Q: The target is the Rieske iron-sulfur subunit of the cytochrome bc1 complex from Micrococcaceae.

Target sequence: MVGAAAVGAVTLSACGGGGEKTDGAASPSGPTSPTDVAAAADVPVGSGISVDTDGVQAVVAQPTEGTFTAYSPVCPHQGCSVNPAKKQFVCPCHSSVFDLATGDVTGGPASTGLTPYPVKVEKGRVIVG

Starting minibinder: QNYSLSFEYKGWVVSGSKLDKMEYDYMVIYNPEELFTFKFPKSSEKLFIKLIFFLKDFAEKNKAKKVHFEKQ

A model of the two together, with the target as the first chain:
Amino acid sequence: MVGAAAVGAVTLSACGGGGEKTDGAASPSGPTSPTDVAAAADVPVGSGISVDTDGVQAVVAQPTEGTFTAYSPVCPHQGCSVNPAKKQFVCPCHSSVFDLATGDVTGGPASTGLTPYPVKVEKGRVIVG
Amino acid sequence: QNYSLSFEYKGWVVSGSKLDKMEYDYMVIYNPEELFTFKFPKSSEKLFIKLIFFLKDFAEKNKAKKVHFEKQ
């Protein structure tokens, strides 16, 4: 039985990135310090979640059980936010898709992949940065 | 002339983009459990444009959520 209750993690906002230039929060180059953003148990295997914690905005994925990745949510095509979906991140603005494990473009108009962030799991928590 | 359409209907998200400067036009259809991606060569672009407007009319007629249509 597939427990597909993660519908609330998908957003279709066509908003551009809202980030500021650097000042101790999330920056174009990524998080400035390790940040506890989620419980590992809350990250669906074969998919992911969007997080916005302590100025760190990221998409966090678990491509296979026990393996975690994290990326900037900023789509390199025109700056819309990507959302996790089954086996890929999706930018709804112009239909770009990206691999959960590598961040590489797998379809759509984006020409480069998503910016990777460091990620690890400690004591059941996802730490980005 | 670029067109992009997205909407949510019965738990599915549809995103379709006709982009003049790209080799292909693109569509993605997904929900939490399934993801389908499509790319259409420019030789089929007239049919893809008809598909975009069909889906726009479908979304409006069926009161889909989060309907966004852009014409640039």

A: All structures and outcomes here come from computation, not from experimental measurement.

Q: With the starting binder as the template, the first candidate carries S6I and L19I. What happens?

A: Binder S6, on the first strand, grazes target P92, while L19, in a loop, rests against target P109. Predicted affinity falls sharply. No reliable binding arrangement emerges, so there are no new contacts to examine, and this pair alone cannot show which mutation matters more.

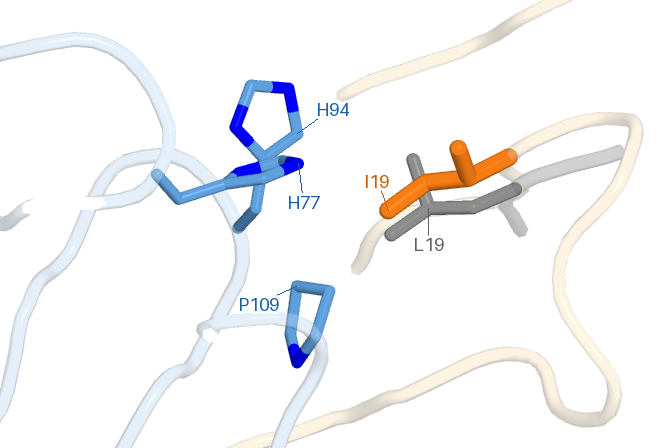
L19I near target H77, H94 and P109, with the old side chain gray, the new one orange and target residues blue. Dashes in these pictures mark polar contacts in a single prediction; only those that persist from model to model count as bonds in the text.

Q: What about P32I with H68M?

A: Neither binder residue, P32 in a loop or H68 on the fifth strand, keeps steady contact with the target. Computed binding goes far down, and the binder's placement becomes uncertain. Contacts don't explain this, though the binder's own shape may be disturbed.

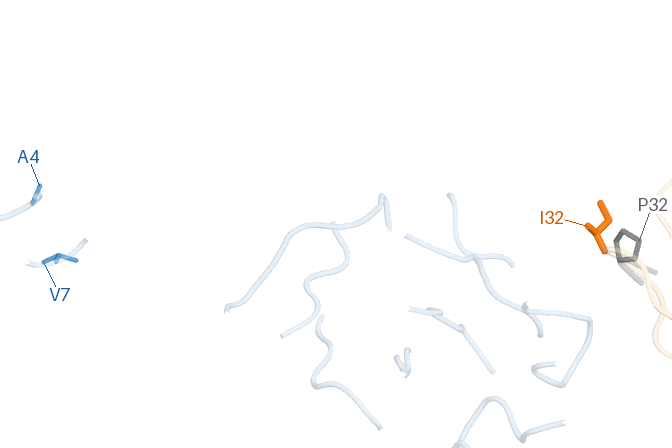
P32I with target A4 and V7.

Q: What does reversing a charge with E33R do?

A: Binder E33 sits in a loop and just brushes target K86. The mutation is predicted to be harmless but offers no gain, so the template stays. Arginine brushes K86 just as lightly, suggesting that charge matters little here.

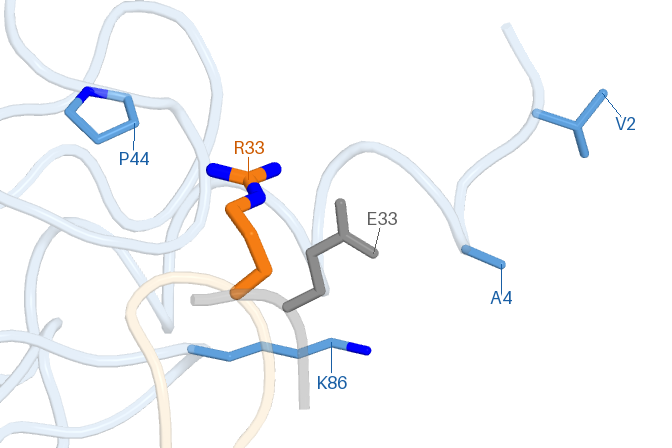
E33R with target V2, A4, P44 and K86.

Q: And S6I by itself?

A: This replaces the binder serine at the edge of target P92. Predicted affinity is lower, and no dependable pose is found. A branched, nonpolar side chain may be a poor substitute for a small polar one here.

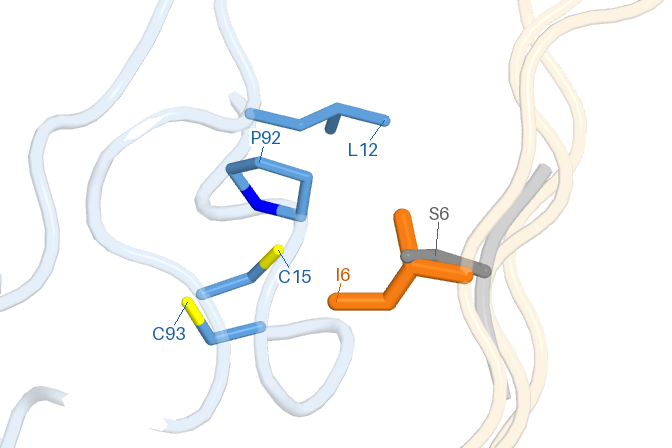
S6I beside target P92 and C93.

Q: How does Y26N fare?

A: Binder Y26, on the third strand, lies against target G108 and P109. The mutation is predicted to be very harmful, leaving the complex without a clear arrangement. Glycine and proline offer a surface suited to an aromatic ring, which asparagine probably cannot cover.

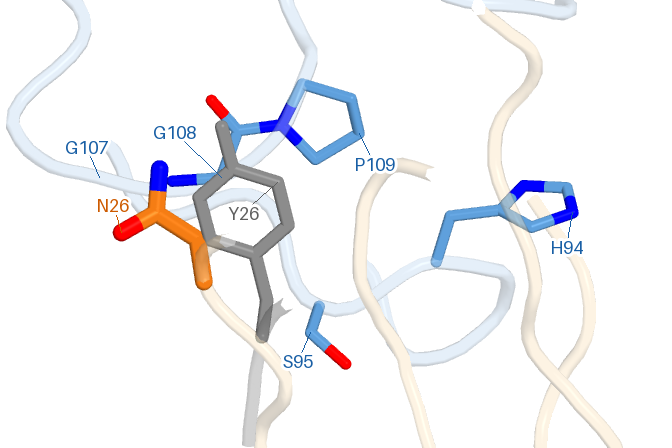
Y26N overlaid on the template's pose, near target G107, G108 and P109.

Q: What comes of pairing S4Q with L19P?

A: Binder S4 skims target C93 and H94 from the first strand, and L19 leans on target P109. Predicted affinity is much lower, with no trustworthy pose. Proline may distort the loop while removing leucine's contact, but its effect cannot be separated from that of S4Q.

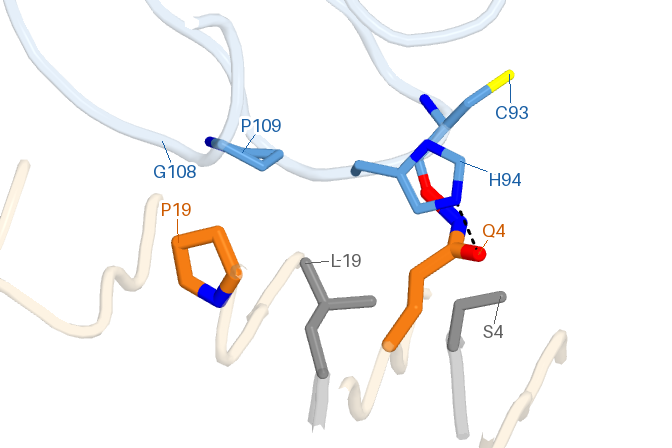
S4Q and L19P with target C93, H94, G108 and P109.

Q: What about L35F?

A: Binder L35, on the fourth strand, nestles against target Q88 and V90. Computed binding goes down steeply, and the binder cannot be placed with confidence. The larger, rigid ring may not fit where leucine does.

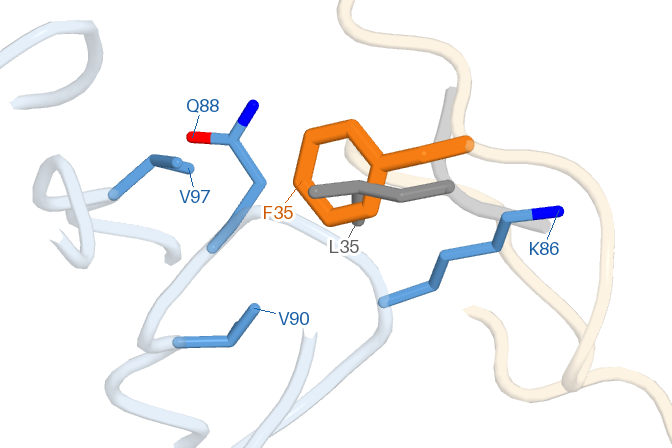
L35F among target K86, Q88, V90 and V97.

Q: The next candidate adds two positive charges, L19R and V28K. What follows?

A: Binder L19 touches target P109, and V28, on the third strand, meets target V90 and S95. Predicted affinity falls. R19 now lies against target H94 and hydrogen-bonds to it, while K28 keeps valine's partners. But the binder shifts, losing the hydrogen bonds from its S15 to target S95 and from its S17 to the backbone of target H94. Those losses plausibly outweigh the new bond, though either mutation could be responsible.

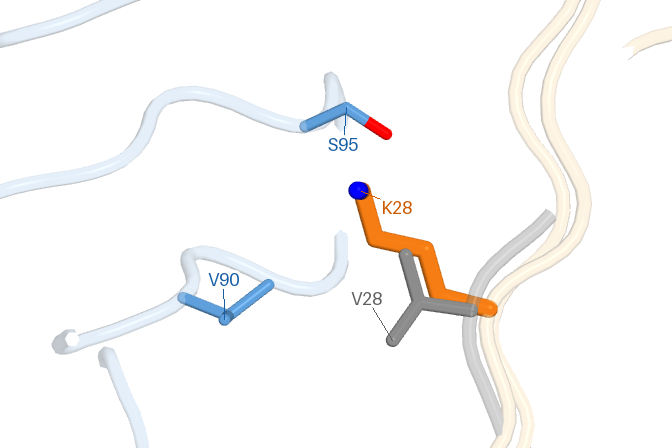
V28K near target V90 and S95, with the template overlaid on the candidate's pose.

Q: What does Y26H do?

A: It replaces the binder tyrosine covering target G108 and P109, and is predicted to be harmful. Histidine touches target S95 and G108 but not P109, while binder M22 picks up G108. The penalty is smaller than with asparagine, consistent with a preference for a ring, especially a large one.

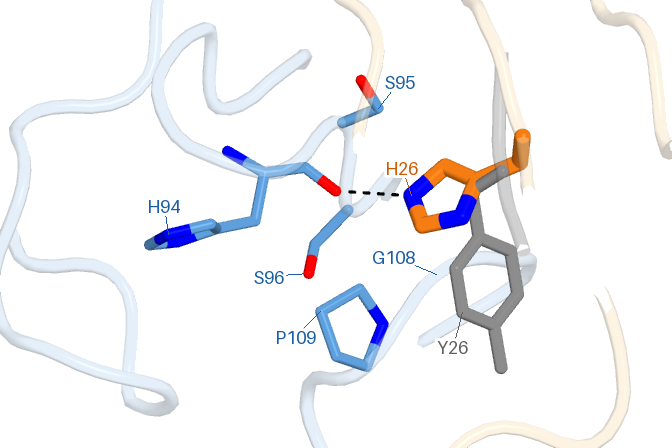
Y26H with target S95, G108 and P109.

Q: And V13F together with E33M?

A: Binder V13, on the second strand, has no stable target contact, and E33 only brushes target K86. Predicted affinity rises, making this candidate the template. F13 still has no steady partner, and M33 lightly touches target P44 and K86. The pose shifts, however: binder S6 settles against target P92, M22 reaches target G108, and the P32 backbone hydrogen-bonds to target S47, while Y26 leaves target P109. This repositioning may explain the gain, but neither mutation can take the credit alone.

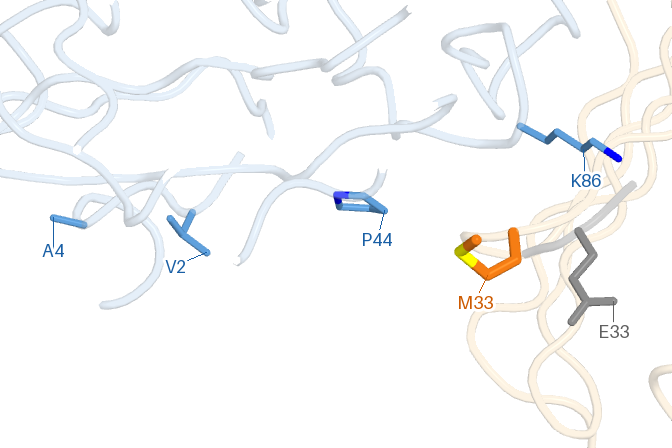
E33M with target V2, A4, P44 and K86.

Q: How do E34D and E70Y affect this template?

A: Binder E34, on the fourth strand, forms a salt bridge with target K86, and E70, on the fifth, hydrogen-bonds to target H94. Together the mutations are predicted to be very harmful. D34 only grazes target A85 and K86, and Y70 has no lasting contact. Binder S4 gains a hydrogen bond to the backbone of target C93, while M22 loses target G108. Aspartate may be too short for the salt bridge, but losing either glutamate's interaction could contribute.

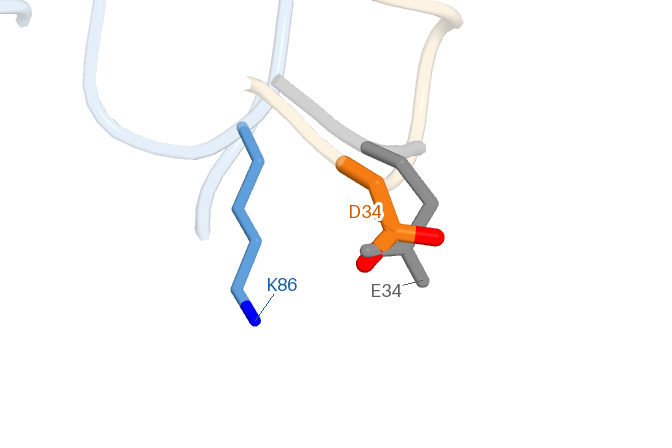
E34D beside target K86.

Q: What happens with S6N?

A: In the template, binder S6 sits against target P92. Computed binding goes up, and the mutation is carried forward. Asparagine keeps that contact and adds a hydrogen bond to the P92 backbone. Its amide probably reaches a carbonyl that serine is too short for and isoleucine's side chain cannot bond with.

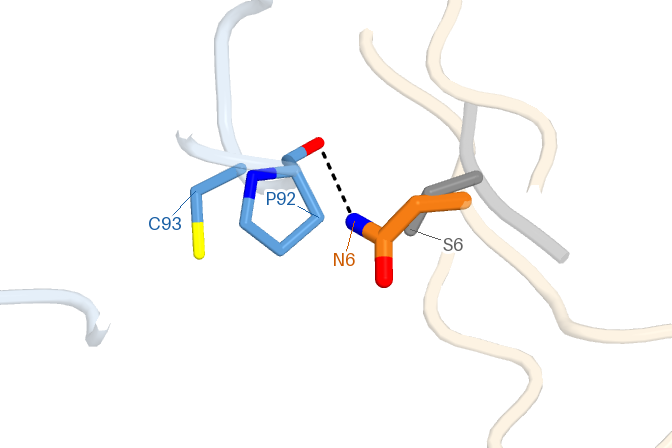
S6N beside target P92 and C93.

Q: And T37E?

A: Binder T37, on the fourth strand, has no consistent contact with the target. Predicted affinity is much higher, and this candidate becomes the template. E37 itself merely skims target Q88. Elsewhere, binder Y24 gains a hydrogen bond to the backbone of target G108, and Y26 gains contact with target S95 and V97. The benefit appears indirect, and the contacts don't reveal how glutamate brings it about.

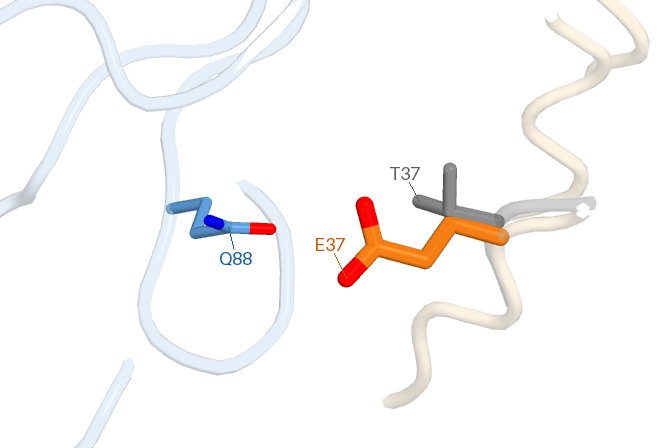
T37E near target Q88.

Q: What does L35F do here, combined with E70W?

A: Binder L35 now rests on target A85 and Q88, and E70 hydrogen-bonds to target H94. Predicted affinity falls. F35 spreads across target A85, K86, Q88, V90 and V97, but W70 finds no steady partner. Binder V28 also loses target V90, and E34 loses its salt bridge to target K86. The phenyl ring may crowd its neighbours, which would fit the earlier L35F result, though E70W may share the blame.

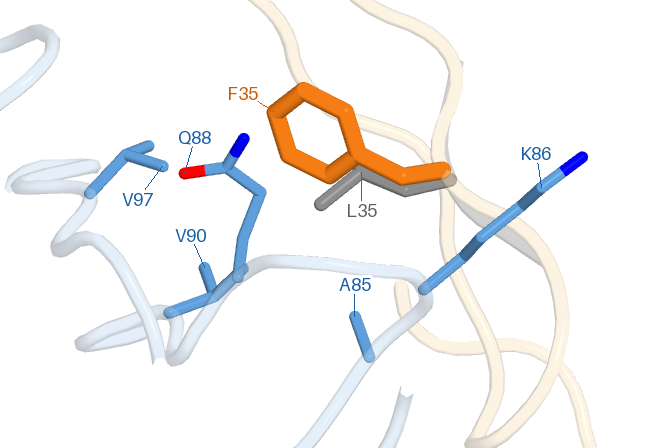
L35F among target A85, K86, Q88, V90 and V97.

Q: What about S15A with S17N?

A: Both serines lie on the binder's second strand. S15 hydrogen-bonds to target P92 and S95, and S17 to target H94 and S95, largely through the target's backbone. Computed binding goes down sharply, and no convincing pose remains. Alanine lacks the hydroxyl and asparagine is bulkier, so the pair probably disrupts a close-fitting network, although their separate effects are unknown.

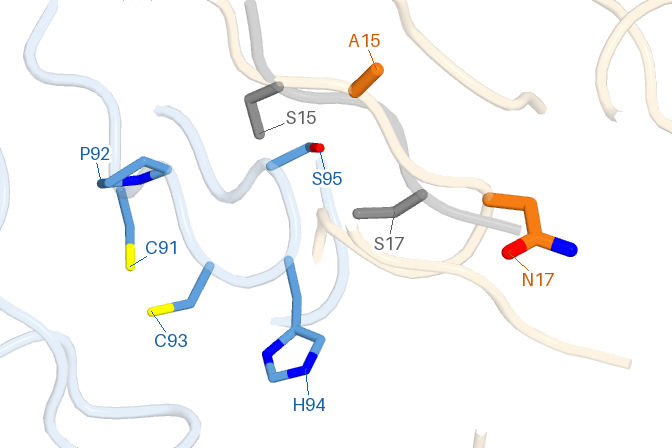
S15A and S17N overlaid on the template's pose, near target P92, H94 and S95.

Q: How does M22S fare?

A: Binder M22 reaches from a loop to cover target G108 and P109. Predicted affinity is far lower. Serine makes no stable contact, and the losses spread: binder L19 leaves target H94, Y24 loses its bond to target G108, and Y26 leaves target S95, although L35 gains target V90. Methionine's long, nonpolar side chain likely helps seat this whole region.

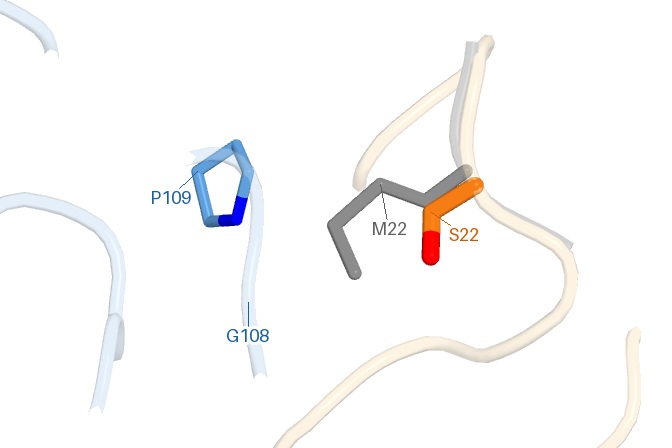
M22S beside target G108 and P109.

Q: Which design comes out best overall?

A: The template carrying S6N, V13F, E33M and T37E. Its predicted affinity is far higher than the starting binder's, and its interface is modelled with confidence.

Final sequence: QNYSLNFEYKGWFVSGSKLDKMEYDYMVIYNPMELFEFKFPKSSEKLFIKLIFFLKDFAEKNKAKKVHFEKQ

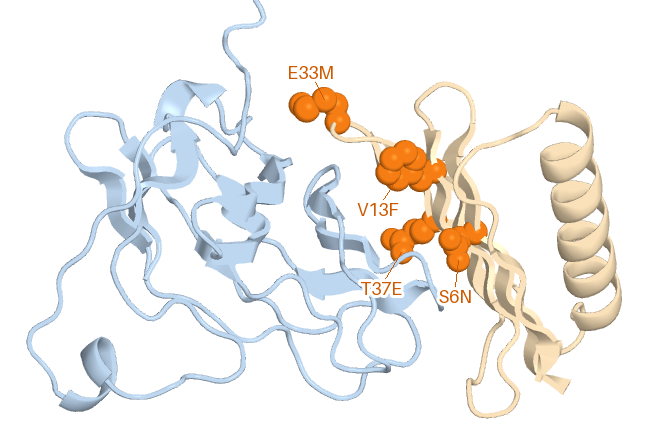
The whole final complex, with the target pale blue, the binder pale orange and side chains that differ from the start as orange spheres.

Q: What does this target want from a binder?

A: The predictions favor compact polar side chains facing target P92 through S95, with binder N6, S15 and S17 hydrogen-bonding to that stretch of backbone. Around target G108 and P109, they favor nonpolar and aromatic cover from binder L19, M22 and Y26, plus a hydrogen bond from Y24.

Binder V28, Y30 and L35 cover the patch formed by target A85, Q88 and V90, and the backbone of binder P32 bonds to target S47. Glutamates at binder positions 34 and 70 reach target K86 and H94, respectively. The predictions also favor binder E37 and the F13 and M33 pair, despite their limited direct contact.

They disfavor isoleucine at binder position 6, serine at 22, asparagine or histidine at 26, and phenylalanine at 35. Replacing binder S15, S17, L19, V28, P32, E34 or E70 also looks risky, though that evidence comes only from paired mutations.